The target is the arsenical resistance operon trans-acting repressor ArsD, from Bacilli.

Target sequence: MKSLVLFESEMCCGIKKTGAEVNKNLLYLSPTLQKIQRETNYEVERHSLTIEPNVFLENEEVKSLIDKNGISVLPITVVDGEVKKFGAYPSLKEFENFTGVNE

Starting minibinder: GFQELIDRFNELMERAEELIEDDEGDEDEVLRQIKATLQEALMVIFRYAILAEEEGGSPKLLRQLRALVRAFKAVAKRYRKKRAAIFARQNN

Backbone model:
């Protein structure tokens, strides 16, 4: 099974749209992940450190990145068990390259 | 150990709450300080989780971990509310 996993923290997210600025650079993220889930063989997972800290410990590379570099390495993107990007979310093009979505 | 991590976490939560209640300081600097304090608290939670796993992940340790997470989320929610209020006022 092909997998795309995002490891995230509470501090990765923009503020809510009502009464505040939304990080407009991230508006593509949820639709892109939904499209990947619908249109490819990838299973998409998202895990937040504040909700599921134990899931982060199950991936030794993710654990090591955080232990070595701190929380600032989040978000971390893991594709087919390999870390492909950290410190920022992938761009739309990067998601396309990782998964084949939109090809 | 565990108690030292809990004590540090509680200190960070107290610090964050004091900053959230600070209406006198520079708004941008106060928000940056709250964010940094919460990031440090997340690292303490992560270190607690590592130590709990090393000690076998007992139900008591996992309950304490969940308590730290609940406390963090409550303060983080207050931070987001303060940040939203500041951004709304600055953009009017």
């Amino acid at each position: 099974m092909k997998s795309l996993v995002l490891f995230e923290s509470e501090m990765c997210c923009g503020i809510k749209k009502t009464g505040a600025e939304v990080n407009k650079n991230l508006l593509y993220l949820s639709p892109t992940l939904q499209k990947i889930q619908r249109e490819t063989n990838y299973e998409v997972e998202r895990h937040s450190l504040t909700i599921e800290p134990n899931v982060f410990l199950e991936n030794e590379e993710v654990k090591s990145l955080i232990d070595k570099n701190g929380i600032s390495v989040l978000p971390i993107t893991v594709v087919d068990g390999e870390v492909k990007k950290f410190g920022a979310y992938p761009s739309l093009k990067e998601f396309e390259n990782f998964t084949g979505v939109n090809e | 150990g565990f108690q030292e991590l809990i004590d540090r976490f509680n200190e960070l939560m107290e610090r964050a709450e004091e900053l959230i209640e600070d209406d006198e300081g520079d708004e941008d600097e106060v928000l940056r300080q709250i964010k940094a304090t919460l990031q440090e608290a997340l690292m303490v939670i992560f270190r607690y989780a590592i130590l709990a796993e090393e000690e076998g992940g007992s139900p008591k340790l996992l309950r304490q971990l969940r308590a730290l997470v609940r406390a963090f989320k409550a303060v983080a929610k207050r931070y987001r509310k303060k940040r939203a209020a500041i951004f709304a006022r600055q953009n009017n």

Every structure and binding effect described here is computed rather than measured.

## Mutant 1: positions 42 and 49

Leu42Gly/Ala49Leu in the binder is predicted to disfavor complex formation. In the parent, here the starting design, Leu42 of helix 2 rests against target Ile71, while Ala49 grazes target Pro53, Asn54 and Leu57. The mutant cannot be placed reliably on the target. Glycine may cost packing and helix stability, or leucine may crowd its neighbors. Neither is kept.

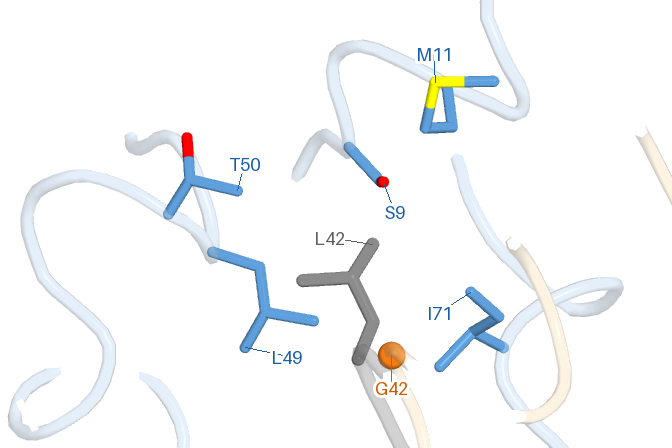
Leu42Gly near target Met11, Leu49 and Ile71, with the old side chain gray, the new one orange and target residues blue. Dashes in these pictures mark polar contacts in a single prediction; the description keeps to bonds found in a majority of the models.

## Mutant 2: positions 38, 50 and 72

If Leu38Glu/Ile50Leu/Phe72Tyr is introduced, binding is expected to stay about the same. Position 38 still meets target Met11, and position 72, on helix 3, still meets target Thr50. Leu50 retains target Lys63 and adds Leu57. The contacts change little, and the parent stays.

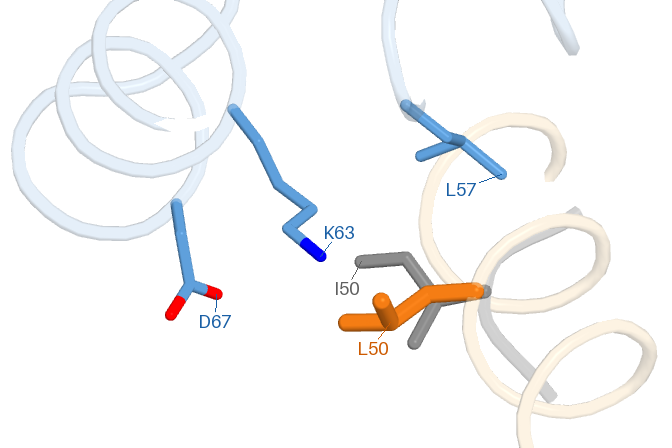
Ile50Leu beside target Leu57, Lys63 and Asp67.

## Mutant 3: positions 32, 46 and 73

Relative to the parent, Arg32Asp/Phe46Trp/Lys73Arg is predicted to bind better. Phe46, on helix 2, lies against target Leu57, Lys63 and Ile66. The larger tryptophan also reaches target Leu49 and Phe56, and its ring NH allows a hydrogen bond to Asp67 that phenylalanine cannot make.

On helix 3, Lys73 simply touches target Thr50, whereas arginine hydrogen-bonds to it and forms a salt bridge with target Glu10. Position 32 has no lasting contact either way, so the other two substitutions are the likelier contributors. All three enter the new parent.

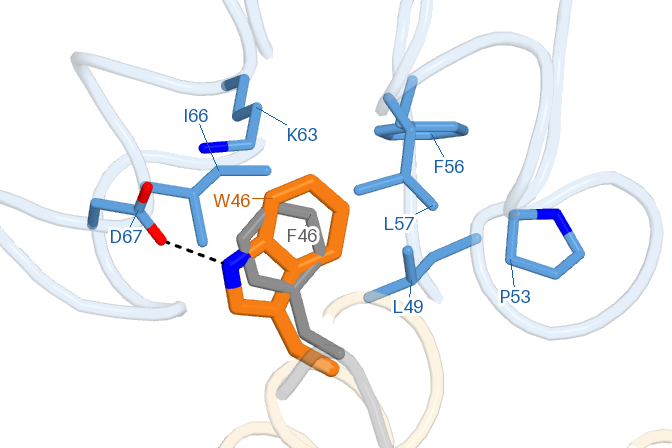
Phe46Trp among target Leu49, Phe56, Leu57, Lys63, Ile66 and Asp67.

## Mutant 4: positions 43 and 83

After Met43Gln/Arg83Val, computed affinity is on a par with the parent's. On helix 2, Met43 covers target Ile66, Gly70 and Ile71. Glutamine keeps only Ile71 but hydrogen-bonds to its backbone, perhaps an even trade. On helix 3, position 83 shifts from target Gly14 to Ile15. The parent is retained.

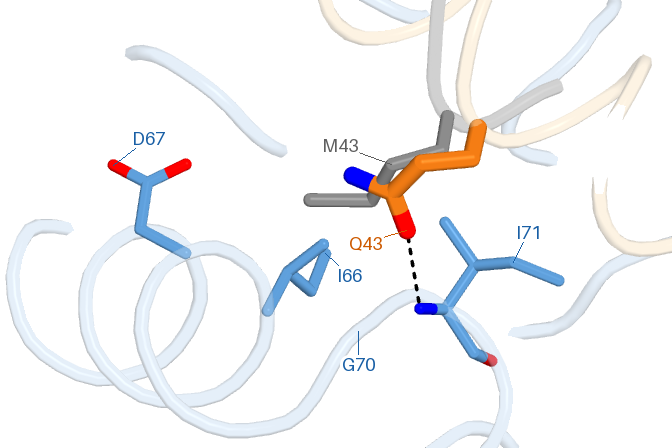
Met43Gln beside target Ile66, Gly70 and Ile71.

## Mutant 5: position 35

Next to the parent, the Lys35Tyr mutant is modelled as binding better. This helix 2 lysine contacts only target Met11, while tyrosine spans Met11, Ile15 and Lys16. Its broad ring probably covers more nonpolar surface on this target loop. Tyr35 is carried forward.

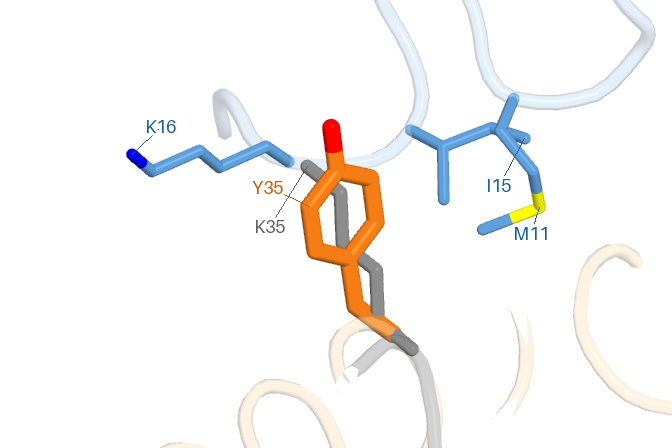
Lys35Tyr with target Met11, Ile15 and Lys16.

## Mutant 6: positions 79, 83 and 87

For this binder, Tyr79Phe/Arg83Gln/Phe87Ser is predicted to be binding-neutral. On helix 3, Tyr79 hydrogen-bonds to the target backbone at Ile15, and Arg83 does so at Ile15 and Lys17. These bonds disappear, as does Phe87's faint contact with target Gly19. Such bonds may be worth little because water can replace them. The parent is unchanged.

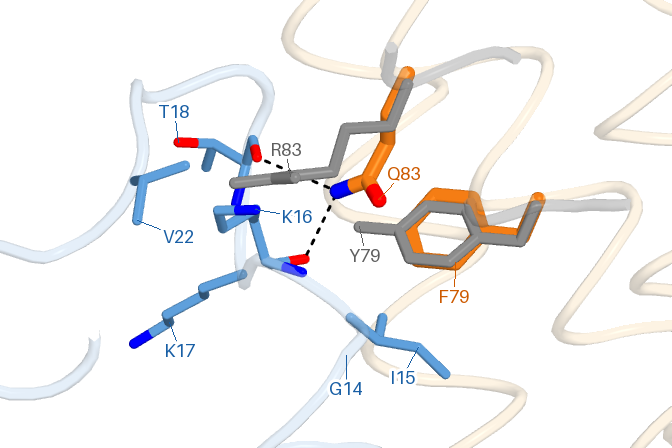
Arg83Gln and Tyr79Phe near target Ile15, Lys16 and Lys17.

## Mutant 7: position 35

Tyr35Leu likely disfavors complex formation, according to the prediction. Leucine holds on to target Met11 and Ile15 but misses Lys16. Being hydrophobic is apparently not enough here, and the ring's size or shape may matter. Tyr35 stays.

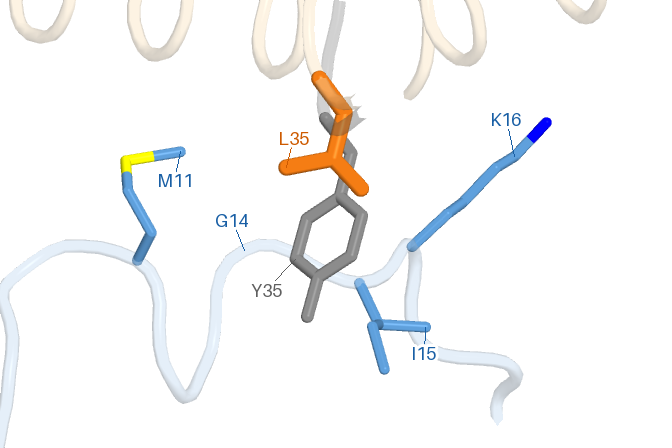
Tyr35Leu with target Met11, Ile15 and Lys16.

## Mutant 8: positions 39 and 50

If Gln39Met/Ile50Leu is introduced into helix 2, binding is expected to improve. Gln39 touches only target Met11, whereas the flexible, nonpolar methionine also reaches target Ile71 and Ser72. Leu50 firms up a marginal contact with target Leu57. Because Ile50Leu also appears in the neutral mutant 2, Met39 is the more plausible contributor, though it is not tested alone. Both join the parent.

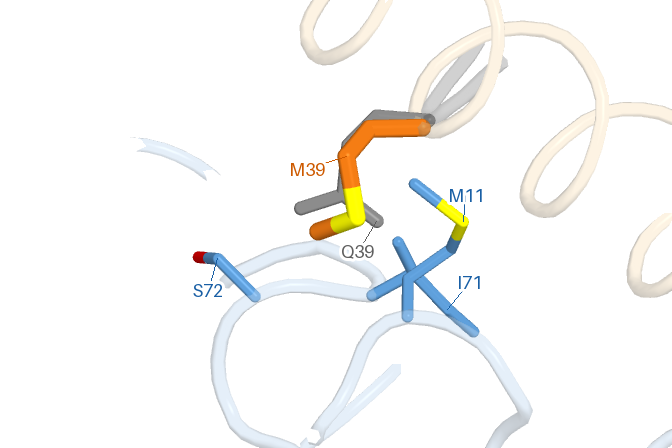
Gln39Met with target Met11, Ile71 and Ser72.

## Mutant 9: position 62

Relative to the parent, Leu62Gln is predicted to bind worse. Leu62, on helix 3, has no stable target contact, and glutamine gains a hydrogen bond to target Asn54, so the local contacts do not explain the result. Leucine may support the binder's own fold, and it is retained.

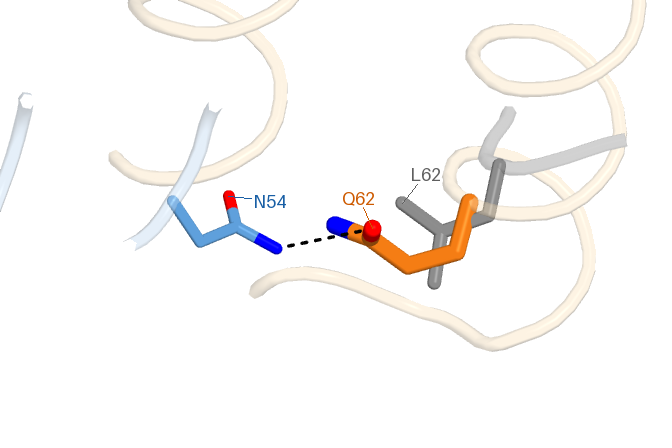
Leu62Gln beside target Asn54.

## Mutant 10: position 43

After Met43Gln alone, computed affinity roughly matches the parent's. As in mutant 4, packing against target Ile66 and Gly70 gives way to a hydrogen bond with the backbone of target Ile71. This supports the idea of an even trade. The parent keeps Met43.

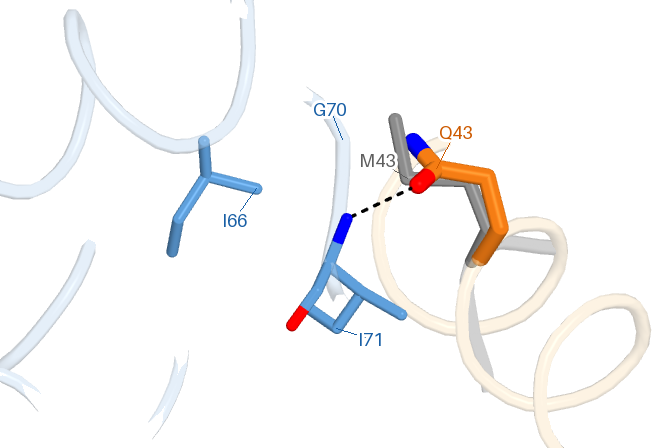
Met43Gln near target Ile66, Gly70 and Ile71.

## Mutant 11: positions 35, 83 and 87

Next to the parent, Tyr35Met/Arg83Tyr/Phe87Arg is modelled as binding worse. Met35 reaches the same target residues as tyrosine. Tyr83 lies against target Ile15 and hydrogen-bonds to the backbone of Gly19, while Arg87 gives up phenylalanine's packing against target Thr18 and Gly19. Losing the ring at 35 would fit mutant 7, but the contacts single out no cause. All three are dropped.

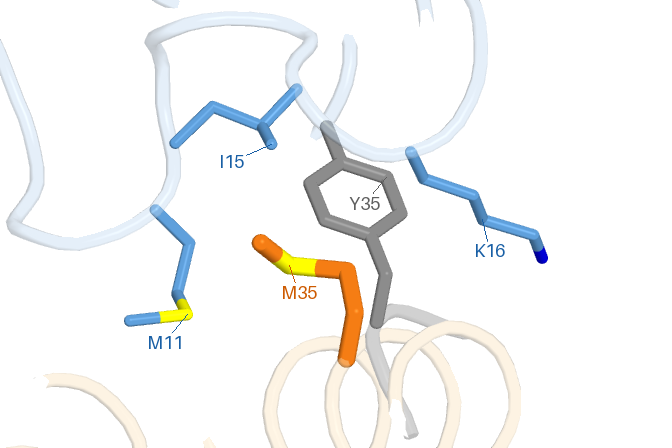
Tyr35Met with target Met11, Ile15 and Lys16.

## Mutant 12: position 65

For this binder, Leu65Ala is predicted to hinder binding. Leu65, on helix 3, only brushes target Pro53, and alanine loses even that. Farther away, Tyr35 loses target Ile15 and Phe87 loses target Thr18, suggesting that leucine's bulk helps position the helices. Leu65 stays.

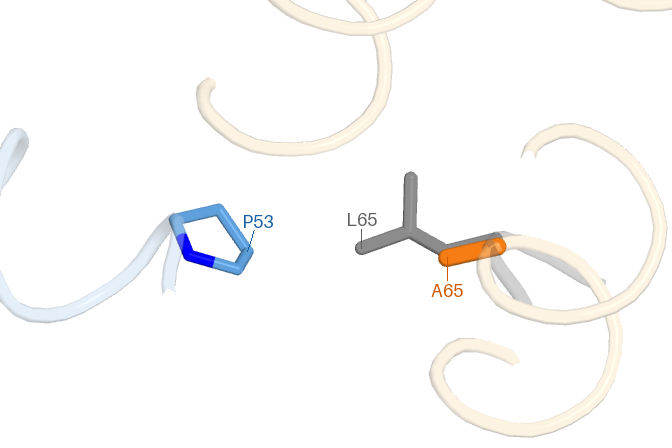
Leu65Ala near target Pro53.

## Mutant 13: position 58

Ser58Arg is expected to leave complex formation unaffected. Neither side chain makes a lasting target contact from this binder loop, so the added charge probably finds no partner. The substitution is not kept.

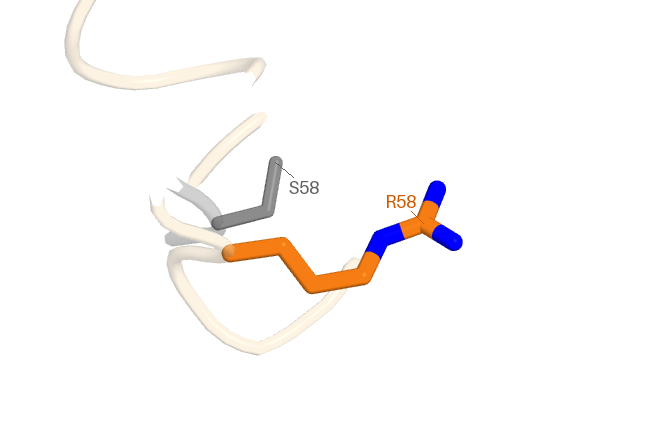
Ser58Arg, with no target residue close enough to draw.

## Mutant 14: positions 50 and 87

If Leu50Val/Phe87Glu is introduced, predicted binding improves. Val50 keeps target Leu57 and adds Lys63. Glu87 gives up packing against target Thr18 and Gly19 and only skims Lys17, although its negative charge may suit that lysine-bearing loop. Nearby, Arg80 gains contact with target Ile15, and Arg83 hydrogen-bonds to the backbone of target Gly14. Either substitution could be responsible, and both are carried forward.

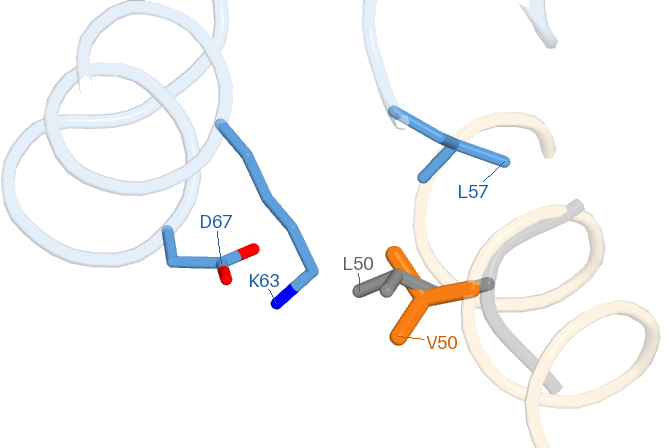
Leu50Val beside target Leu57, Lys63 and Asp67.

## Mutant 15: positions 42, 80 and 83

Relative to the parent, Leu42Gln/Arg80Lys/Arg83Gln is predicted to bind far worse. Leu42 sits among target Met11, Leu49 and Ile71. Glutamine exchanges Met11 for target Thr50, and binder Phe72 also loses Met11. Lys80 gains a salt bridge with target Glu10, while Gln83 bonds to the target backbone at Lys16 instead of Gly14 and Ile15.

Since Arg83Gln is tolerated in mutant 6, a leading suspect is the polar amide in the hydrophobic site at 42, though the effects cannot be separated. The parent stands.

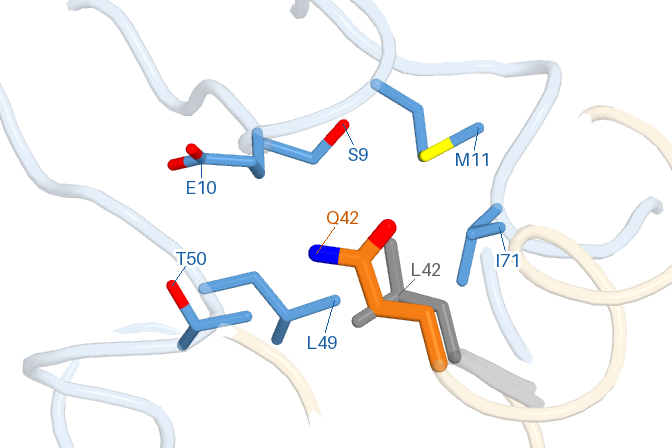
Leu42Gln among target Met11, Leu49, Thr50 and Ile71.

## Mutant 16: position 69

After Val69Ser, the binder shows a computed gain in affinity over the parent. Both side chains touch target Thr50 from helix 3, but the neighboring Arg73 rearranges. It trades its salt bridge with target Glu10 for packing against Glu10 and Thr50 and a hydrogen bond to the Thr50 backbone. The smaller serine may let it settle there, apparently outweighing contacts lost by binder Tyr35 and Arg80. Ser69 is kept.

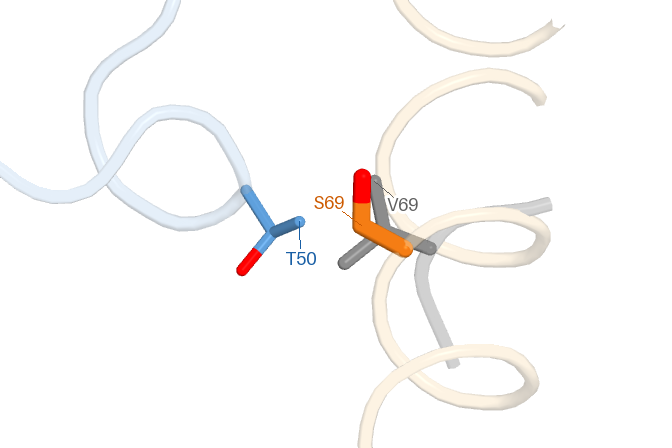
Val69Ser beside target Thr50.

## The resulting design

The best design is mutant 16, which carries Arg32Asp/Lys35Tyr/Gln39Met/Phe46Trp/Ile50Val/Val69Ser/Lys73Arg/Phe87Glu. It is predicted to bind far better than the starting design, with a confidently modelled interface.

Final sequence: GFQELIDRFNELMERAEELIEDDEGDEDEVLDQIYATLMEALMVIWRYAVLAEEEGGSPKLLRQLRALSRAFRAVAKRYRKKRAAIEARQNN

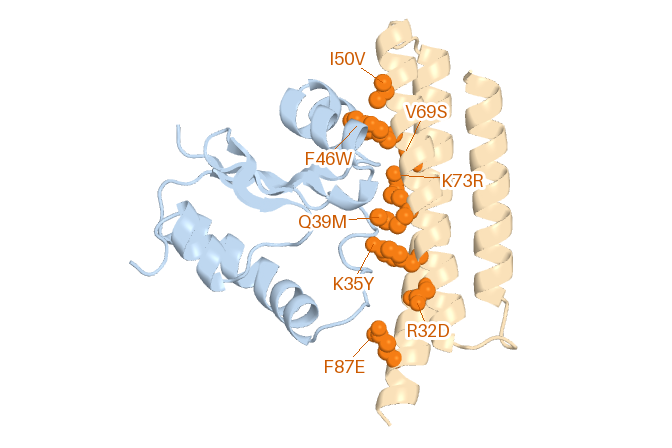
The final complex, with the target pale blue, the binder pale orange and side chains that differ from the start as orange spheres.

## What ArsD wants from a binder

Along binder helix 2, the predictions favor broad, mostly nonpolar coverage. This means tyrosine at 35 against target Met11 and Ile15, methionine at 39 spanning target Met11 and Ile71, and leucine at 42 against target Leu49 and Ile71. Tryptophan at 46 covers the patch around target Phe56, Leu57 and Ile66 while hydrogen-bonding to Asp67. Of these positions, only 35 is tested alone. Position 43 accepts methionine or glutamine, and valine suffices at 50.

On helix 3, they favor a small serine at 69 and arginine at 73, both facing target Thr50, along with leucines at 62 and 65 despite their limited target contact.

They argue against replacing those leucines with polar or small side chains, losing the ring at 35 and, less certainly, placing glycine or glutamine at 42. An added hydrogen bond or salt bridge does not by itself signal better predicted binding.